The binder, a nanobody, covers an acidic stretch of strands and loops on a cupin domain-containing protein from Eubacteriales, where glutamates lie among aromatic side chains. All structures and binding effects described here are computed, and none is measured.

Target sequence: MKADLVDNYLLSNIFQKLPDASEFECEEDLLTKGPLRISRILSRGQTSQVYEQEEDEWVMLLVGEAEIAFPDEHGHSIALRSGDFIFLQAGRRHQVTRTSDPCLWLCVFFAADSE

Starting nanobody: QVQLVESGGGLVQAGGSLRLSCAVSGRTRGISGVGWFRQAPGKEREFVATIRWGDDKALYADSVKGRFTISRDTAKNMVFLQMNSLKIEDTALYYCAVIKLSRRAFMPDESKYDYWGQGTQVTVSS

Co-folded model of the target and the binder:
């Protein structure tokens, strides 16, 4: 049984009950339904390693600022501010090179189409 | 498929040290982190430590901070748990586990770990 029960049924607020992310970023699942995962990530100045993921990801920055670099694309980077969103296709390597304190992300993961 | 094989468990006296190893093989691309969990008889499995793949930053359970150190050998895809100042309450079956689906945060939440080893027994005697 997936955890789409009482918490998904009750009113929730993505800005409330934020975890302590002072040492490391924190990722919390908001909804898991079949191949769909929705999570929030709280960052406080942390950067990431280069990621290469098997799922497609649509990600929106809700609070703060961030930068994402694409090492296979001549190291091009983009800056994000609140309200910006981007699609991170499965297999597209990327690295979060800067986050503000706080920096709150809404992430939607779903199965990649044809492989 | 990621495969995990723990080793290095055994019998040790209280106050002693032991080093656990976890060999990580198979489709290792995209691993975000590797952690150690333990389960004592009659208890639920609990978080011990985790290490973020690539930059080797670590997170520890409060009960083991200052006594245990997680590390890895990137050339051999090995993760280690150095356990010092062992106590009788550290007796447990120790599991190695991998995070692959969650890419940014490594958490003590065992539900984030996608692949698990079979465990290695650590027994601490007085």
């Amino acid at each position: 049984m997936k955890a789409d029960l009482v918490d998904n049924y009750l009113l929730s607020n993505i800005f409330q009950k934020l975890p302590d992310a002072s040492e490391f970023e924190c990722e919390e699942d908001l909804l898991t339904k079949g191949p769909l995962r929705i999570s929030r990530i709280l960052s406080r100045g942390q950067t990431s390693q280069v990621y290469e993921q098997e799922e497609d990801e649509w990600v929106m920055l809700l609070v703060g600022e961030a930068e994402i670099a694409f090492p296979d694309e001549h190291g091009h980077s983009i800056a994000l501010r609140s309200g910006d969103f981007i699609f991170l296709q499965a297999g597209r390597r990327h690295q979060v090179t800067r986050t503000s304190d706080p920096c709150l992300w809404l992430c939607v993961f779903f199965a990649a189409d044809s492989e | 498929q990621v495969q995990l094989v723990e080793s290095g468990g055994g019998l040790v006296q209280a106050g002693g040290s032991l080093r656990l190893s976890c060999a990580v093989s198979g489709r290792t691309r995209g691993i975000s982190g590797v952690g150690w969990f333990r389960q004592a008889p009659g208890k639920e499995r609990e978080f011990v430590a985790t290490i973020r793949w690539g930059d080797d930053k670590a997170l520890y359970a409060d009960s083991v901070k200052g006594r245990f150190t997680i590390s890895r050998d990137t050339a051999k895809n090995m993760v280690f748990l150095q356990m010092n100042s062992l106590k009788i309450e550290d007796t447990a079956l120790y599991y190695c586990a991998v995070i692959k689906l969650s890419r940014r945060a490594f958490m003590p939440d065992e539900s984030k770990y996608d692949y698990w080893g079979q465990g290695t027994q650590v027994t601490v005697s007085s």

Residues are numbered sequentially along each chain, without an antibody numbering scheme. Target residues are marked as such; all others are the binder's. Each design is compared with the parent sequence, the best one so far.

## Design 1

Once G30S + L101R + F106L is made, the binder is predicted to grip the target more tightly than the parent sequence does. In CDR1, Gly30 only grazes target Glu52, whereas Ser30 hydrogen-bonds to its backbone and rests against target Glu54. In CDR3, Arg101 adds a salt bridge to target Glu55, though it sits near the like charge of target Arg37. Leu106 largely gives up the phenylalanine's contact with target Phe24. The polar gains plausibly outweigh this loss, and all three replacements carry forward.

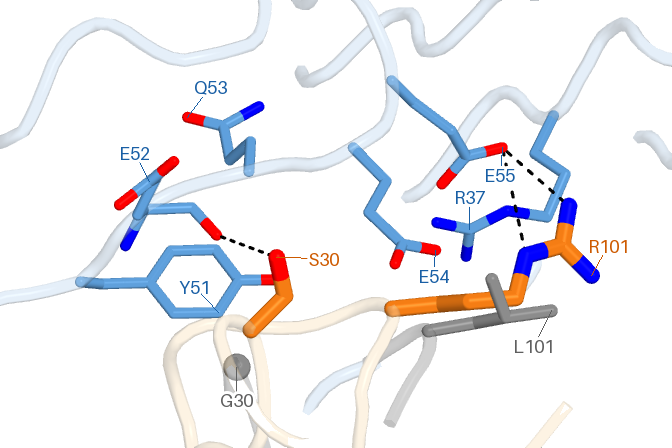
L101R and G30S near target Arg37, Glu52, Glu54 and Glu55, with old side chains gray, new ones orange and target residues blue. In every panel, a dashed line is a polar contact in that particular model; a bond that most other predictions lack is treated as absent in the text.

## Design 2

Within the binder, G33L + S102G increases predicted affinity. Position 33 in CDR1 makes no lasting target contact before or after. Ser102 hydrogen-bonds to target Glu27 and Tyr51; as the pose shifts, Gly102 instead bonds through its backbone to target Arg37 and Glu55. In CDR2, Gly54 and Asp55 now reach target Gln49. Either replacement could drive this repositioning, and both are kept.

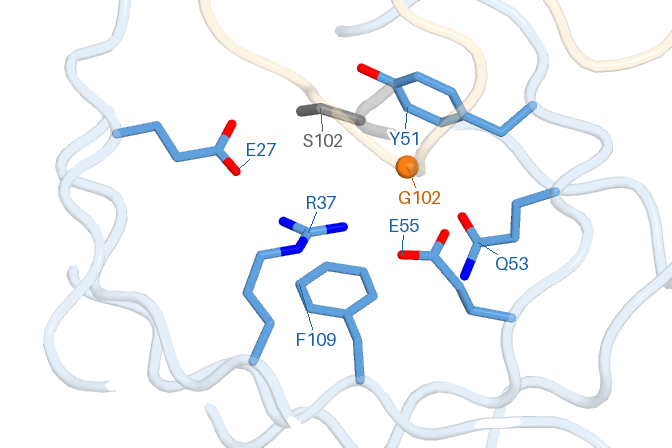
S102G with target Glu27, Arg37, Tyr51 and Glu55.

## Design 3

Relative to the parent sequence, S30G + A105L weakens the predicted association. Gly30 trades serine's contacts with target Glu52 and Glu54 for a backbone bond to target Tyr51. Leu105 in CDR3 lacks alanine's backbone bond to target Glu27, and Gly102 loses its bonds too. The larger leucine may unseat the loop, though losing the serine could matter as much.

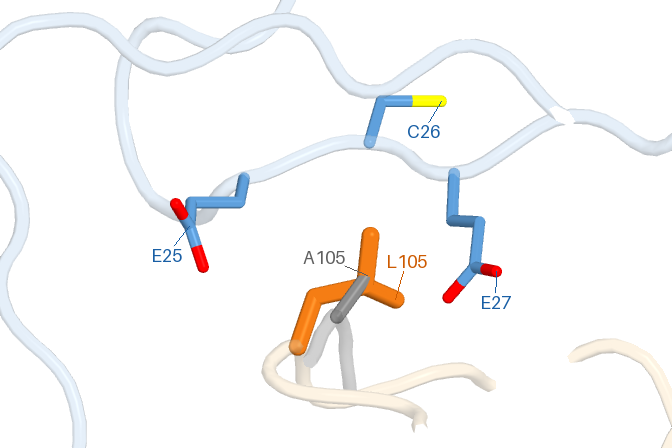
A105L beside target Glu25, Cys26 and Glu27.

## Design 4

With R29S + S32A + L59G, the binder is expected to hold the target far more loosely, and no reliable pose emerges. In the parent sequence, Arg29 forms a salt bridge with target Glu52, the Ser32 backbone bonds to target Gln49, and Leu59 in CDR2 leans on target Phe24. Stripping a charge pair and a hydrophobic contact together may explain the drop.

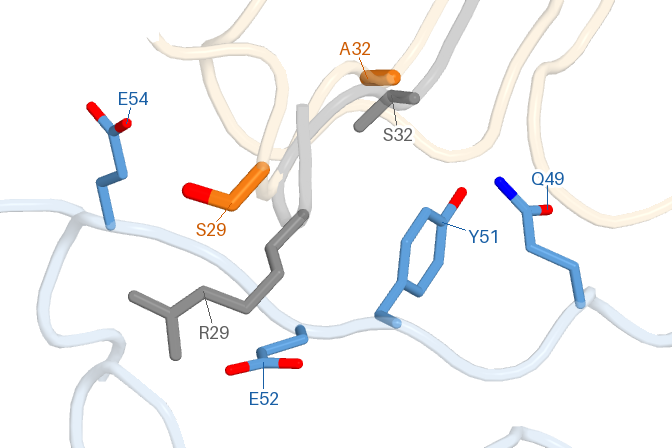
S32A and R29S near target Gln49, Tyr51 and Glu52.

## Design 5

The D55P + G102Y change decreases computed affinity. Pro55 retains little of aspartate's contact with target Gln49. Tyr102 lies against target Tyr51, Gln53 and Phe109 but lacks glycine's backbone bond to target Glu55. The pose shifts and Arg29 loses its salt bridge, which may cancel any benefit from the ring.

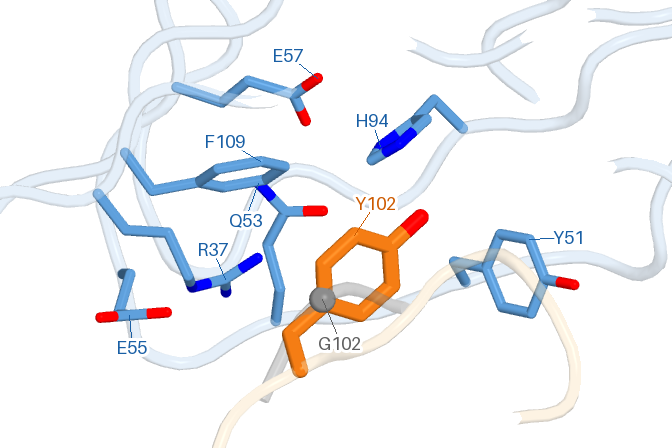
G102Y among target Tyr51, Gln53, Glu55 and Phe109.

## Design 6

Compared with the parent sequence, D55V + G102S weakens the modelled association. Val55 still touches target Gln49. Ser102 keeps glycine's backbone bonds, adds a hydrogen bond to target Gln53 and contacts target Phe109. Around target Gln49, Ser32 loses its bond and Arg52 swaps packing for a hydrogen bond. These contacts do not clearly explain the decline.

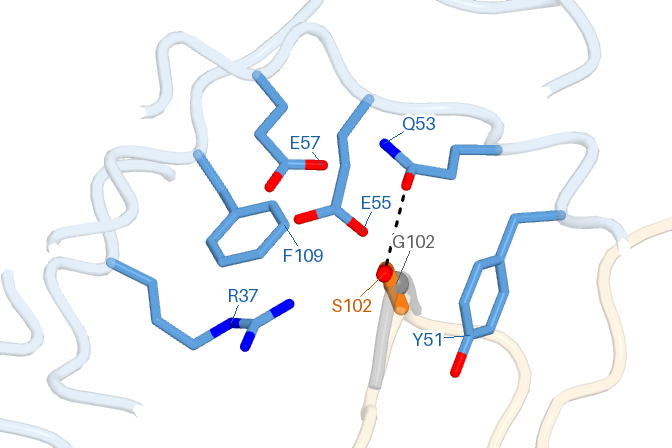
G102S with target Arg37, Gln53, Glu55 and Phe109.

## Design 7

Once R27D + G54S is made, the predicted grip is much looser, with no dependable pose. Arg27 in CDR1 only brushes target Glu54, but aspartate would bring like charges together there. Gly54 bonds through its backbone to target Gln49, in an arrangement that may not accommodate a side chain.

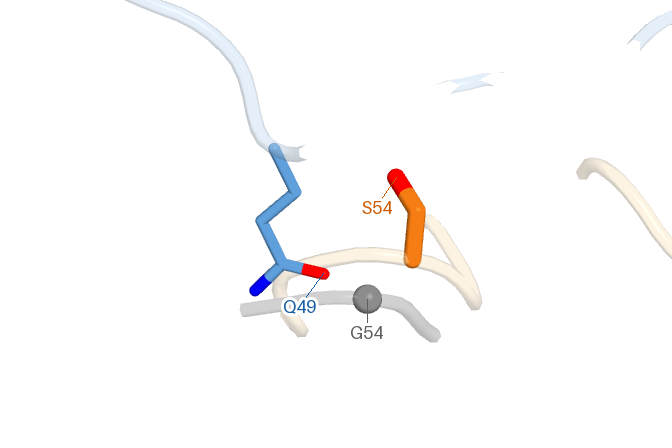
G54S next to target Gln49.

## Design 8

Within CDR3, R104S + L106H sharply decreases predicted affinity and leaves the pose unresolved. Arg104 forms a salt bridge with target Glu25 and lies against target Ile41, Tyr51, Val96 and Trp105. Serine offers neither that charge nor that reach. Histidine also puts a more polar group where Leu106 now meets target Phe24.

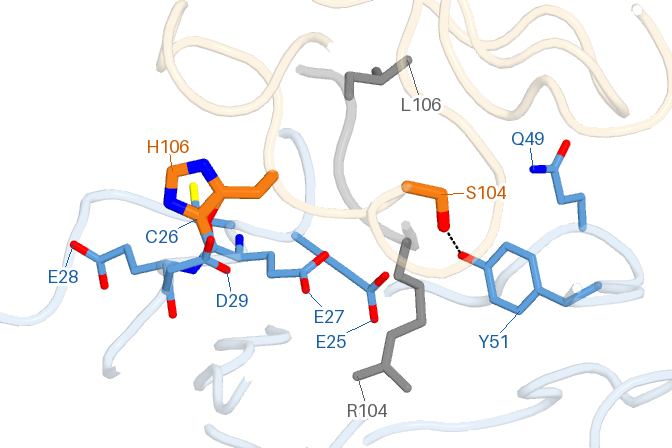
R104S and L106H near target Glu25, Glu27 and Tyr51.

## Design 9

Relative to the parent sequence, R27Y + R103H + R104I greatly weakens the computed association, and the binder finds no settled position. Beyond the marginal Arg27, this removes the salt bridges from Arg103 to target Glu27 and Asp29 and from Arg104 to target Glu25. Mostly neutral histidine and nonpolar isoleucine are probably poor substitutes against these acids.

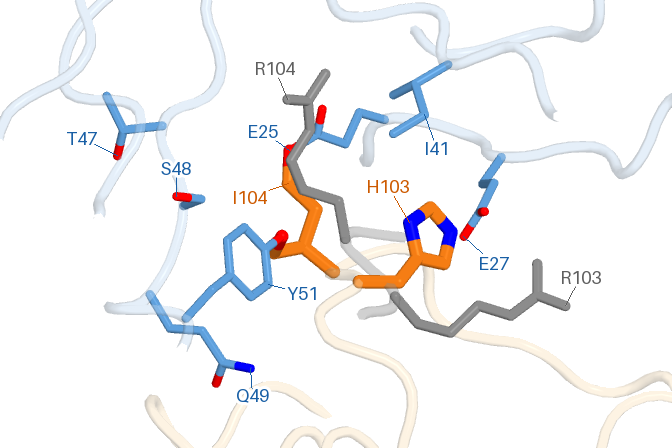
R104I and R103H near target Glu25, Glu27 and Ile41.

## Design 10

With S32D + G54A, the binder is predicted to grip far more loosely, and its placement is uncertain. Both original residues make backbone bonds to target Gln49. Aspartate adds negative charge near an acidic surface, while alanine again gives position 54 a side chain. Either could disturb the fit.

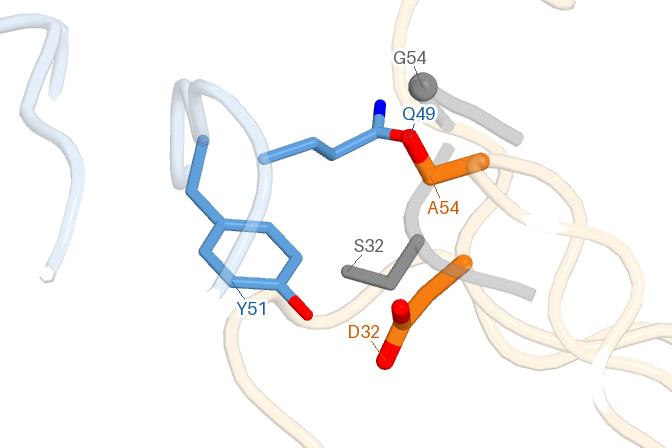
S32D and G54A beside target Gln49 and Tyr51.

## Design 11

The R103E + R104V change decreases expected affinity steeply, without a trustworthy pose. Glu103 would face target Glu27 and Asp29, likely turning attraction into repulsion. Valine is short and cannot supply the salt bridge from Arg104 to target Glu25.

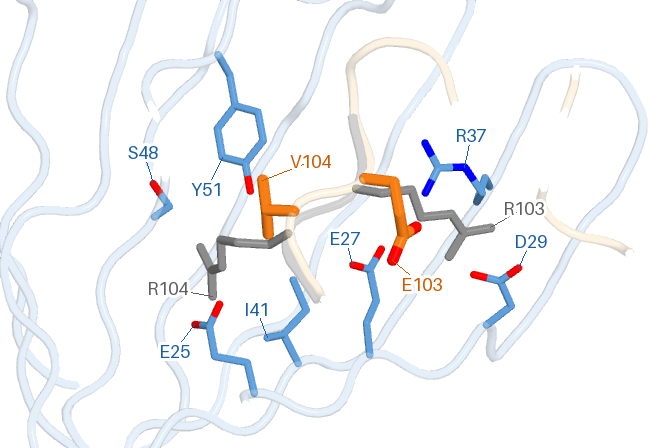
R104V and R103E laid onto the earlier design's pose, near target Glu25, Glu27 and Asp29.

## Design 12

Against the parent sequence, G102S + D109S strengthens the predicted association. Ser102 keeps the backbone bond to target Arg37, drops the one to target Glu55, and again engages target Gln53 and Phe109. Position 109 in CDR3 has no stable target contact either way, but removing its negative charge may suit the acidic surface. G102S also appears in Design 6, so the accompanying replacements probably account for the opposite outcomes. Both replacements carry forward.

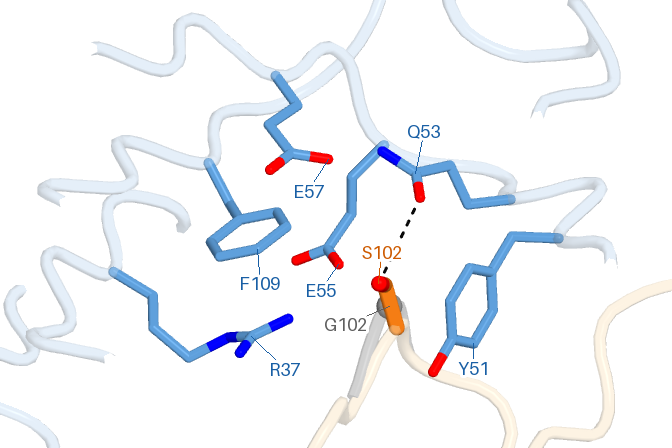
G102S near target Arg37, Gln53 and Phe109.

## Design 13

Once A58W + R104I is made, the modelled grip is far looser and no convincing pose remains. Ala58 in CDR2 hardly reaches target Phe24, and tryptophan may crowd that edge. Isoleucine is hydrophobic but cannot reproduce the salt bridge from Arg104 to target Glu25 or its hydrogen bond to target Ser43.

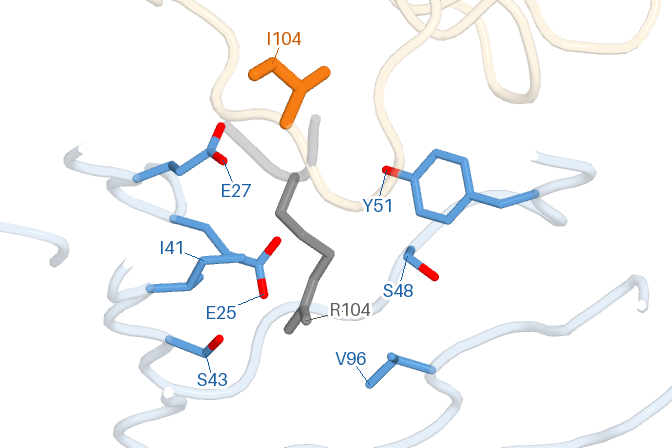
R104I among target Glu25, Ile41, Ser43 and Val96.

## Design 14

Within the binder, R52S + L106Y greatly decreases predicted affinity, leaving the pose in doubt. Arg52 in CDR2 bonds to the backbone of target Thr47 and lies along target Ser48 and Gln49, which serine is probably too short to do. Tyrosine adds bulk and a hydroxyl where Leu106 meets target Phe24.

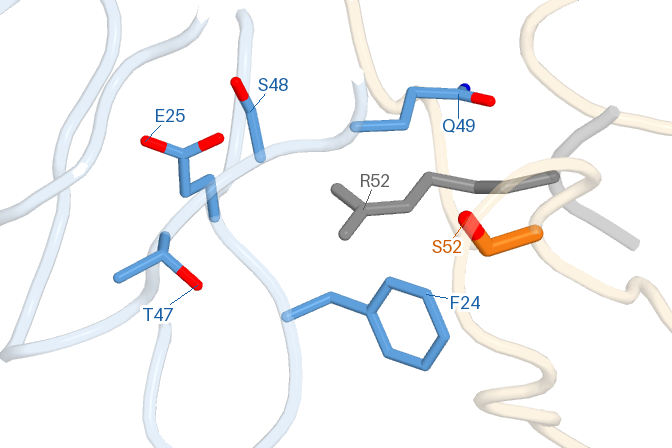
R52S near target Thr47, Ser48 and Gln49.

## Design 15

Relative to the parent sequence, S102W + R104Y weakens the computed association severely, with no credible pose. Tryptophan may be too broad for the space Ser102 occupies by target Gln53 and Phe109. Tyrosine could pack where Arg104 does, but lacks a charge for target Glu25.

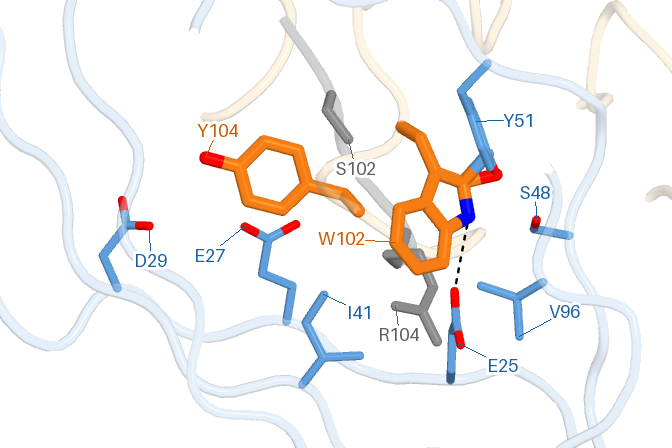
S102W and R104Y near target Glu25, Ile41 and Tyr51.

## Design 16

With R52Y + S102R, the binder is predicted to grip more tightly. Tyr52 stays against target Gln49 but gives up arginine's bond to target Thr47, and Asp55 loses its contact. Arg102 replaces serine's hydrogen bonds with salt bridges to target Glu27 and Glu57 while lying against target Tyr51, Gln53 and Phe109. This pairing of charge and packing is the likelier source of the gain, though it is not tested alone. Both replacements are kept.

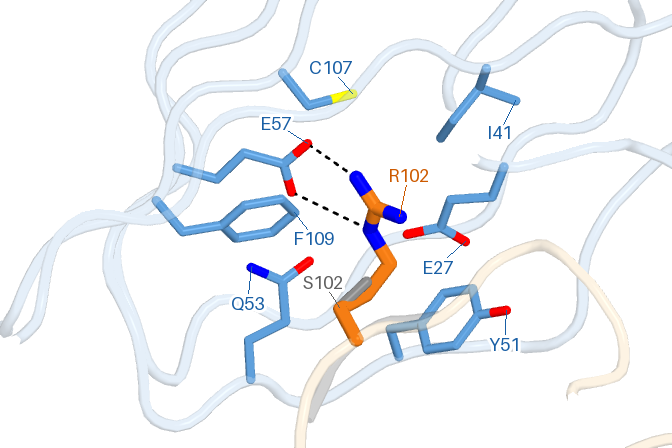
S102R among target Glu27, Tyr51, Glu57 and Phe109.

## What the predictions favor

Design 16 is the best overall, with a confidently modelled interface and far stronger predicted binding than the start. It carries G30S + G33L + R52Y + L101R + S102R + F106L + D109S.

Final nanobody: QVQLVESGGGLVQAGGSLRLSCAVSGRTRSISLVGWFRQAPGKEREFVATIYWGDDKALYADSVKGRFTISRDTAKNMVFLQMNSLKIEDTALYYCAVIKRRRRALMPSESKYDYWGQGTQVTVSS

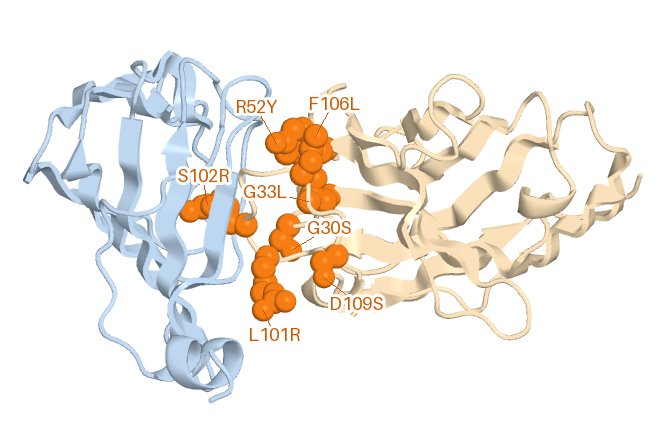
The final complex, with the target pale blue, the binder pale orange and side chains that differ from the start as orange spheres.

The predictions favor long, positive side chains in CDR3, whose tips pair with acids while their stems pack against the target. Arg102 meets target Glu27 and Glu57, Arg103 meets target Glu27 and Asp29, and Arg104 meets target Glu25 amid hydrophobic residues. Arg29, Lys100 and Lys112 add salt bridges to target Glu52, Glu54 and Asp29, respectively.

Around this core, the favored design has small residues at Ser30, Ser32, Gly54 and Ala105, a side chain at 52 large enough to reach target Gln49, and leucine at 106 against target Phe24.

Since replacements always come in groups, individual effects remain inferences. The clearest things to avoid are replacing Arg104, adding a side chain at 54, and introducing acids near the interface: every design that does so is predicted to bind far more weakly.